# A minibinder against Halothiobacillus dephospho-CoA kinase

The binder covers a largely helical surface of dephospho-CoA kinase from Halothiobacillus. One side offers an exposed phenylalanine beside a cluster of arginines and leucines. The other offers a mostly nonpolar patch with a glutamine at its edge. All structures and binding outcomes described here come from computation, and none has been measured.

Target sequence: MALFVGLTGGIASGKSTVARLLSARNIPVIDTDLISRELVEPGQPCLNELCQHFGPEILNEDGHLNRKTLREKIFTDSSARAVLETILHPQIRRIAKERAEQSATQAPYVLVVVPLLADPKVQPHYQWLDYVVGVRATPAIQKARLLERPGIDPPLADQMISAQSSDRERDAIVNEWIVNTGDLTTLARQVDQCHHKLLMLTAERTSSE

Starting binder, 78 residues: MMTLDEAIEEIERLDPSERAEFAARFVRENLGLSTLDPIMERAIRAFLSSNSTQEARRDFLRAVIFYAAGDDDYFFSE

The binder's helices 3 and 4 surround target Phe75, while helices 2 and 4 meet the patch formed by target Leu156, Gln159 and Met160. The binder's acidic, aromatic tail, including helix 5, lies among target Arg37, Arg67, Arg71 and Arg81. Every substitution is in the binder. Each variant is built on and compared with the reference, the best design so far, which is initially the starting sequence.

## The binder's tail and outer helices

Ala69Val + Asp72Glu + Phe75Tyr alters an alanine nestled against target Ile152, Leu156 and Met160, an aspartate that touches target Arg67 and pairs with Arg71, and a ring resting on target Arg71 and Ile74. Computed binding goes down sharply. No reliable bound arrangement emerges. All three side chains grow, so crowding is plausible, but the cause cannot be assigned to any one.

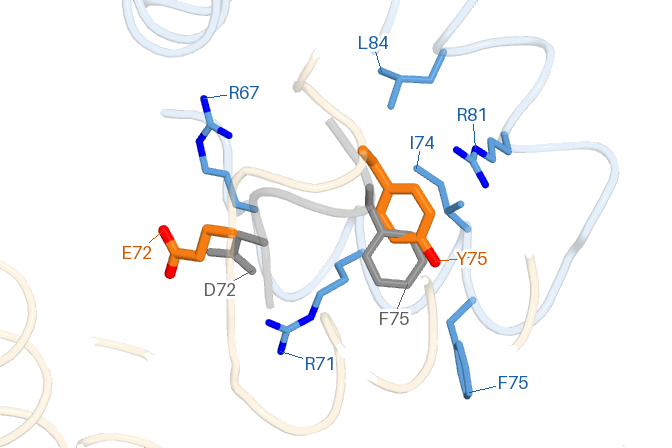
Phe75Tyr and Asp72Glu near target Arg67, Arg71 and Ile74, with old side chains in gray, new ones in orange and target residues in blue. Here and below, any dashes link polar atoms that lie close in one sampled model; the text goes by what most predictions agree on, which may be fewer bonds.

Phe26Leu replaces a helix 2 ring that touches target Gln159. Predicted binding is essentially unchanged. The leucine makes no lasting contact with the target, and binder Leu31 loses target Leu156, suggesting that these contacts contribute little here.

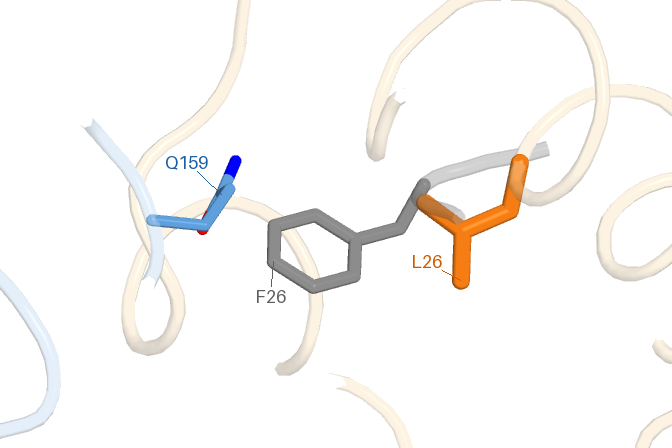
Phe26Leu beside target Gln159.

Leu31Phe + Ala69Pro + Glu78Arg changes a leucine lying on target Leu156 and Gln159, the alanine at position 69, and the terminal glutamate. That glutamate pairs with target Arg93, touches His89, Val122 and Tyr126, and forms a backbone hydrogen bond with Leu116. The variant is predicted to diminish binding greatly, and its placement becomes uncertain. Proline could distort helix 4 and arginine could repel target Arg93, though neither effect is isolated.

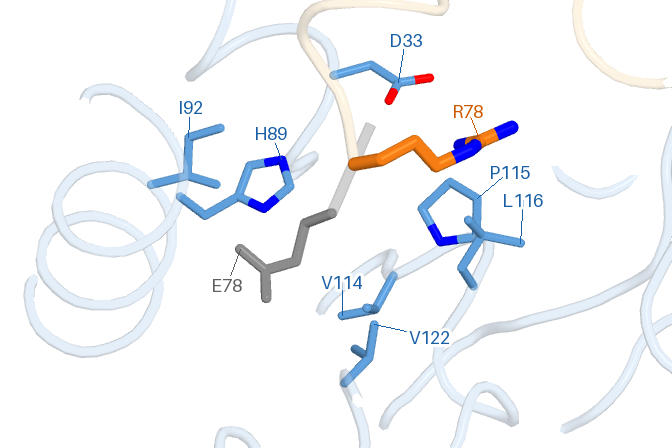
Glu78Arg among target His89, Ile92, Leu116 and Val122.

Arg13Lys exchanges one positive side chain for another at a helix 1 position with no regular target contact. Computed binding goes up, and this variant becomes the reference. The lysine also stays clear of the target, so the contacts do not explain the gain.

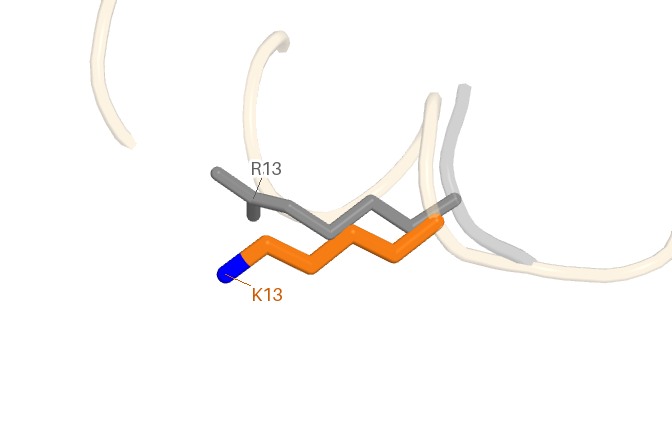
Arg13Lys, with no target residue near enough to be drawn.

## The binder's helices 4 and 5

Val64Leu enlarges a helix 4 side chain that rests against target Phe75. Computed binding holds steady, and the valine stays. Leucine meets the same ring, while binder Ile39 picks up target Glu72. Either aliphatic side chain appears to suit this nonpolar contact.

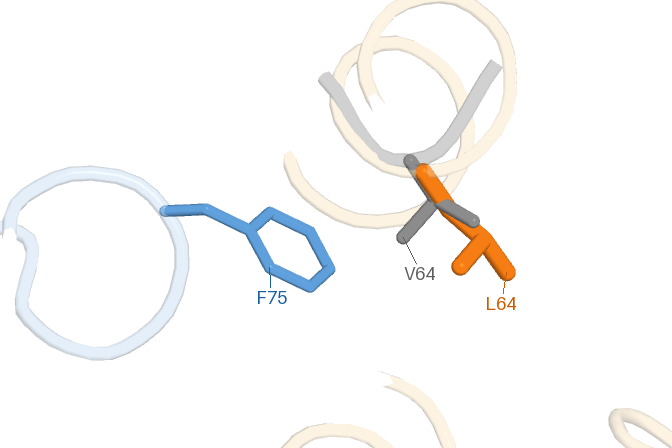
Val64Leu against target Phe75.

Phe66Ser removes a ring that lies on target Ile11 and Met160. The substitution is predicted to diminish binding. Serine keeps neither contact, and the binder's Ala69 loses target Ile152 while its Asp71 loses a salt bridge to target Arg149. Gains elsewhere, including a bridge from binder Asp59 to target Lys121, do not compensate. A small polar group probably leaves this hydrophobic spot poorly covered.

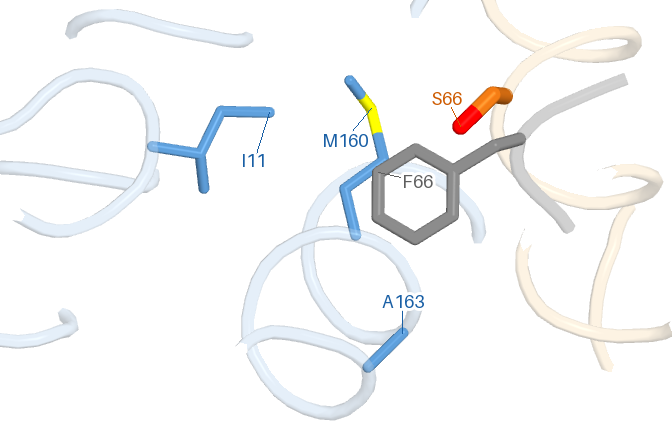
Phe66Ser near target Ile11, Met160 and Ala163.

Tyr74Phe takes the hydroxyl off a ring that only grazes target Arg81 in the reference. Predicted binding stays level, so the tyrosine remains. Phenylalanine settles against Arg81, and the backbone of binder Gly70 gains a hydrogen bond to target Arg71, while binder Leu31 loses target Leu156. The hydroxyl seems dispensable.

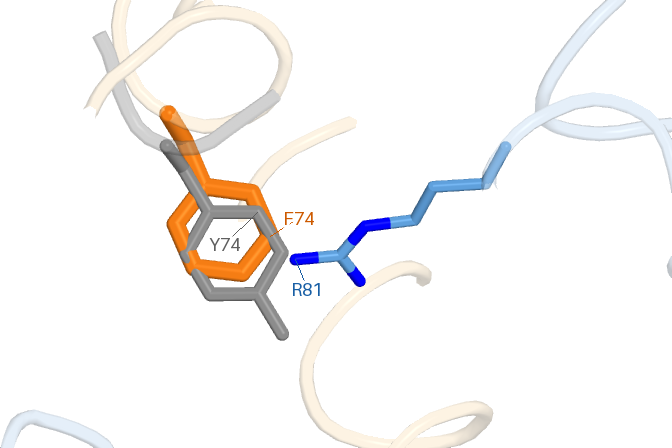
Tyr74Phe beside target Arg81.

Ile65Asp + Asp72Glu + Ser77Lys replaces an isoleucine lying on target Gln159 and Met160, the aspartate paired with target Arg67 and Arg71, and a serine that hydrogen-bonds to target Asp33 and, through backbone, to His89. Computed binding goes down steeply, leaving no dependable model of the complex. Burying a charge against methionine could be costly, as could fitting lysine into a serine's space. Asp72Glu also appeared in an earlier large loss, but again it has company and cannot be singled out.

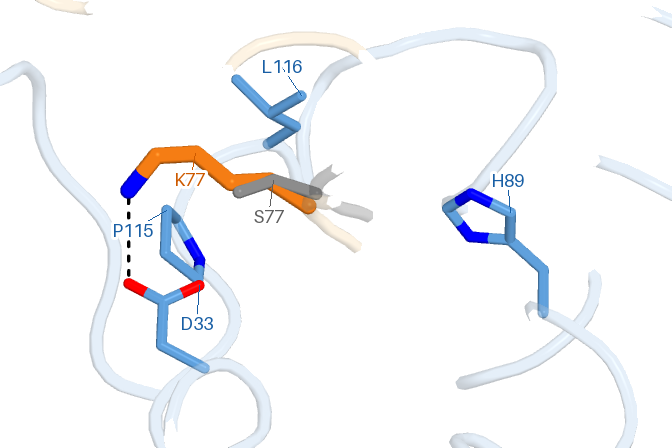
Ser77Lys near target Asp33, His89, Pro115 and Leu116.

Ala63Gly deletes a methyl group that touches target Phe75. The change is neutral for predicted binding and is not kept. Glycine only brushes the ring, suggesting that neighbouring binder residues provide enough cover.

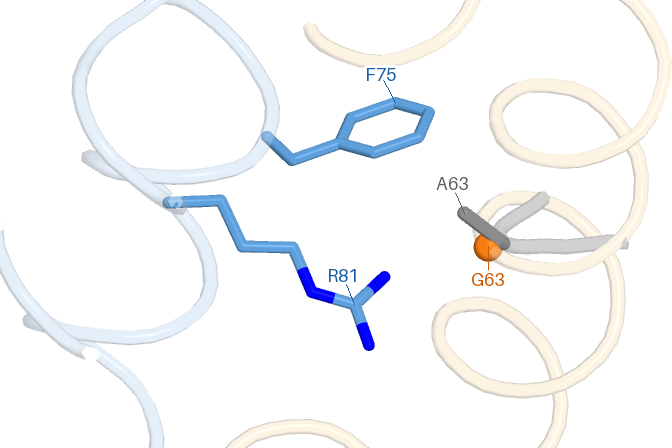
Ala63Gly near target Phe75 and Arg81.

Phe60Trp + Asp73Glu + Phe75Tyr changes a ring touching target Phe75, an aspartate that pairs with target Arg37 but sits close to the like charge of Asp33, and the ring on target Arg71 and Ile74. Computed binding is about the same, and the reference stands. The tryptophan moves to target Thr76, the glutamate pairs with target Lys15 and touches Pro115, and the tyrosine adds target Phe75 to the old contacts. Binder Asp72 loses target Arg67, and binder Ser77 loses its bond to target His89. Gains and losses may cancel, but tyrosine at position 75 is evidently tolerable in this combination.

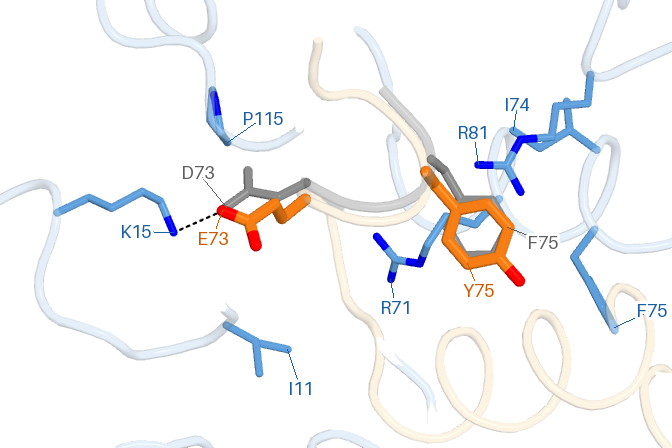
Phe75Tyr and Asp73Glu with target Lys15, Arg71, Ile74, Phe75 and Pro115.

Ile65Met puts a flexible, unbranched side chain in place of the isoleucine on target Gln159 and Met160. Computed binding goes down. The methionine retains Gln159 but loses Met160, so shape probably matters here as well as hydrophobicity.

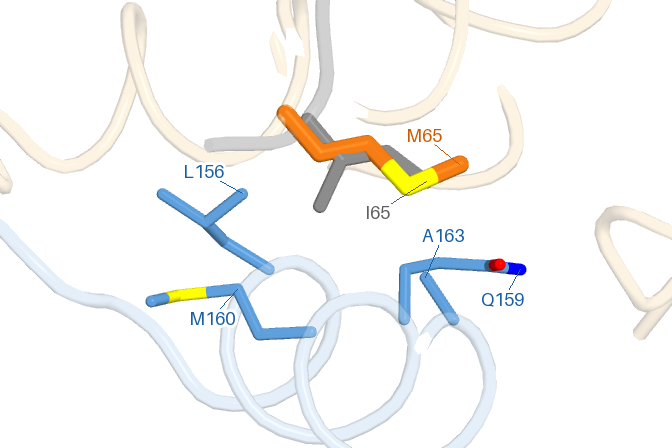
Ile65Met near target Leu156, Gln159, Met160 and Ala163.

Phe75Glu swaps the binder's ring on target Arg71 and Ile74 for an acid. This is predicted to diminish binding. The glutamate forms a salt bridge with target Arg71, touches Leu84 and makes a backbone hydrogen bond to His89, but it leaves Ile74. The bridges from binder Asp71 to target Arg149 and from binder Asp72 to target Arg67 also disappear. The tail seems to shift, with the new ion pair a poor trade for the ring's nonpolar contact.

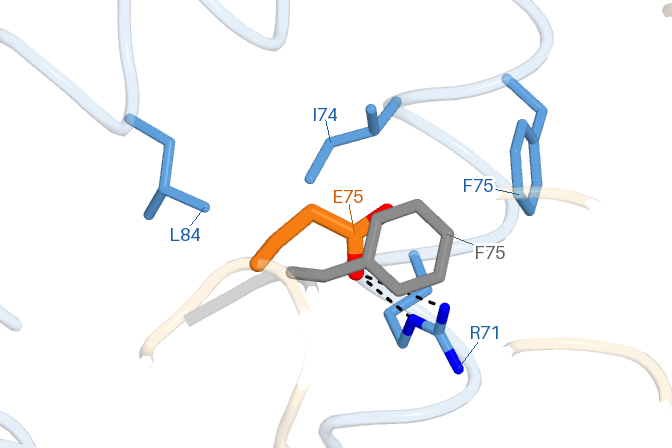
Phe75Glu among target Arg71, Ile74, Phe75 and Leu84.

## The binder's helix 2 and the surface around target Gln159

Leu31Arg introduces a charge where leucine lies across target Leu156 and Gln159. Computed binding goes down. Arginine still reaches Leu156 but gives up Gln159 and finds no salt bridge, although binder Met1 gains target Pro155. A compact nonpolar side chain probably suits this patch better than an unpaired charge.

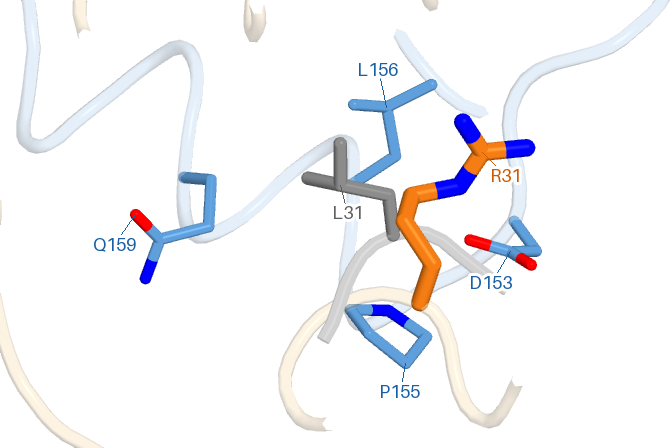
Leu31Arg near target Asp153, Pro155, Leu156 and Gln159.

Phe26Trp enlarges the ring that touches target Gln159. It is predicted to boost binding greatly and becomes the reference, alongside the retained Lys13. Tryptophan touches the same glutamine, and binder Phe66 loses target Ile11, so the contacts hardly account for so large a gain. The broader ring may help support the binder's own helices in their bound arrangement.

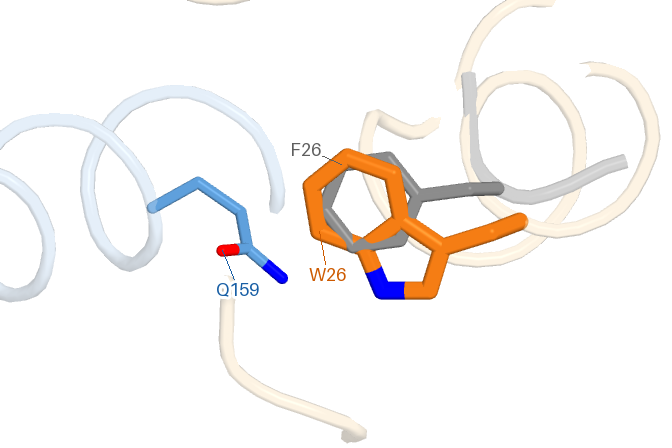
Phe26Trp beside target Gln159.

Asn30Asp turns an amide that lightly contacts target Pro155 and Gln159 into an acid. Computed binding hardly moves, and the asparagine stays. The aspartate makes a backbone hydrogen bond to Gln159, while binder Trp26 loses that glutamine and binder Asp71 loses target Met160. This hints that the tryptophan's value lies beyond its direct contact.

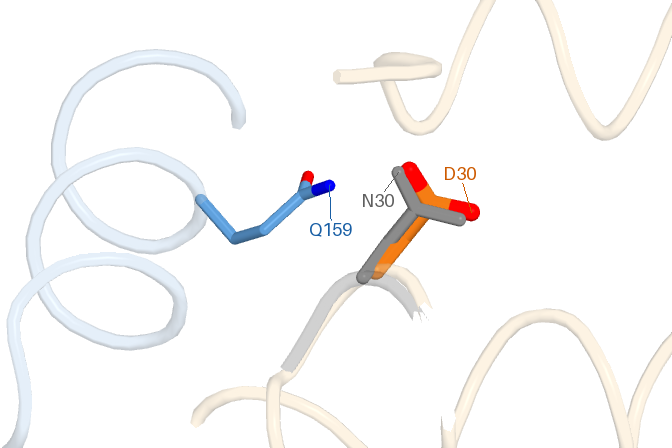
Asn30Asp beside target Gln159.

Ala24Leu + Leu36Ile + Arg62Lys changes two residues that lie away from the target and an arginine that touches target Ala163 and hydrogen-bonds to its backbone. Computed binding goes up, and all three enter the reference. Lysine preserves the arginine's interactions, while Leu24 and Ile36 remain off the interface. Binder Ile39 gains target Glu72, binder Phe66 regains target Ile11, and binder Tyr74 adds a backbone hydrogen bond to target Arg81, though Trp26 eases away from target Gln159. The binder may sit slightly differently, but no single substitution can take the credit.

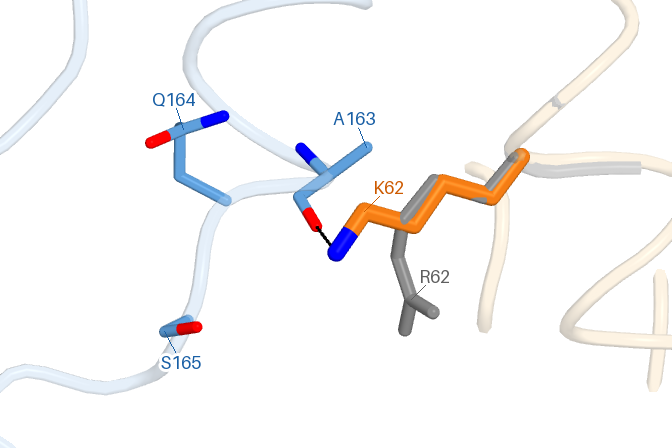
Arg62Lys next to target Ala163, Gln164 and Ser165.

Trp26Leu shrinks the tryptophan, which now only skims target Gln159. The variant is predicted to diminish binding severely. Leucine has no persistent target contact, yet so faint a lost interaction cannot explain the drop. Since leucine earlier matched phenylalanine, the benefit seems specific to tryptophan among the three, perhaps through its greater bulk within the binder.

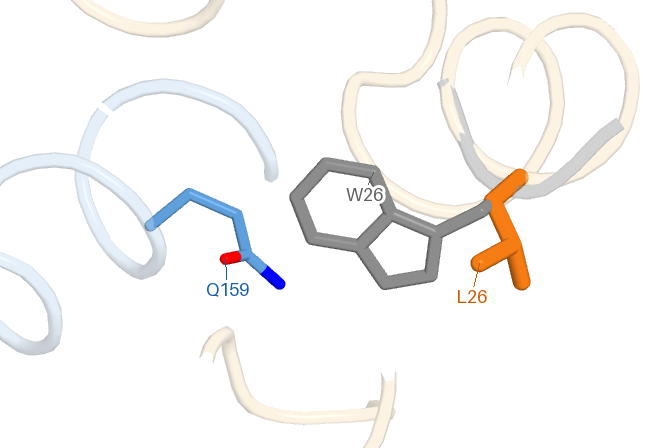
Trp26Leu near target Gln159.

## Around target Phe75 and the neighbouring leucines

Ala43Tyr + Val64Gln + Phe76Tyr replaces an alanine on target Phe75 and Thr76, the valine on target Phe75, and a ring lodged among target Arg67, Leu70 and Leu84. Computed binding goes down markedly. Binder Tyr43 keeps only target Thr76, while binder Gln64 scarcely reaches target Phe75 and binder Phe60 loses it. Binder Tyr76 trades target Leu70 for Leu65 and Leu88. Disrupting the nonpolar enclosure of target Phe75 is a likely cause, although a hydroxyl among the leucines could also contribute.

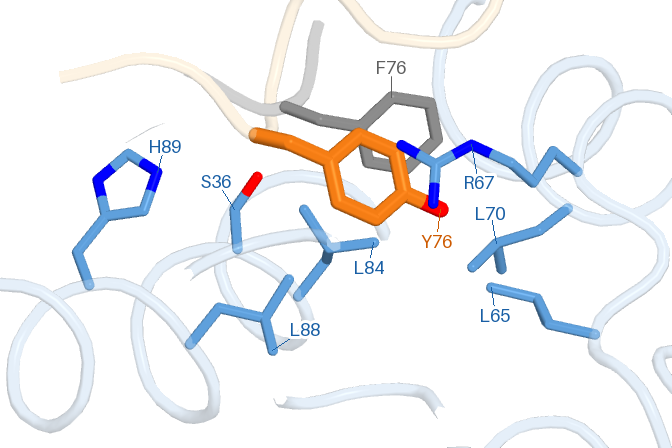
Phe76Tyr among target Leu65, Arg67, Leu70, Leu84 and Leu88.

## The interface as a whole

The best design carries Arg13Lys + Ala24Leu + Phe26Trp + Leu36Ile + Arg62Lys. It is predicted to bind far better than the starting sequence, with an interface modelled with confidence.

Final binder: MMTLDEAIEEIEKLDPSERAEFALRWVRENLGLSTIDPIMERAIRAFLSSNSTQEARRDFLKAVIFYAAGDDDYFFSE

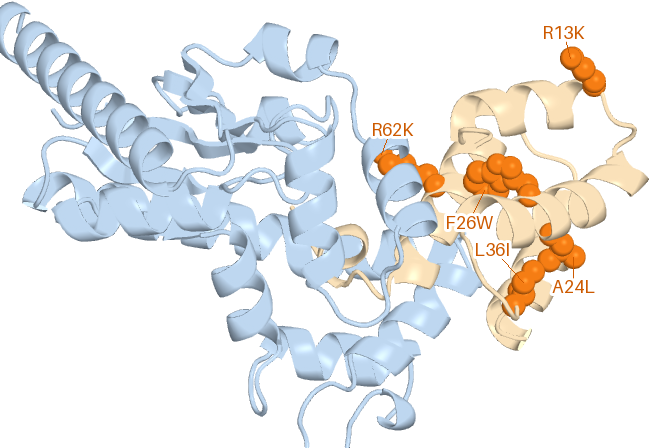
The whole final complex, with the target in pale blue, the binder in pale orange and side chains that differ from the start as orange spheres.

The predictions favor nonpolar cover for the target's Ile11, Leu156 and Met160 region, supplied by binder Leu31, Ile65 and Phe66, with little Ala69 tucked alongside. They favor tryptophan at binder position 26, despite its slight contact with the target. Binder Met40, Ala43, Phe60, Ala63, Val64 and Tyr67 enclose target Phe75, with room for leucine at 64 or glycine at 63.

In the tail, the predictions favor an aromatic ring at binder position 75 and accept either phenylalanine or tyrosine at 74. The best model also keeps binder Phe76 among the target's leucines and pairs binder Asp71, Asp72, Asp73 and Glu78 with target arginines, although none of these was changed alone.

The predictions argue against arginine at binder position 31, methionine at 65, serine at 66, glutamate at 75 and any retreat from tryptophan to leucine at 26. Changes at 43, 69, 72, 76, 77 and 78 deserve caution and individual testing, since they appeared only in combinations with large computed losses.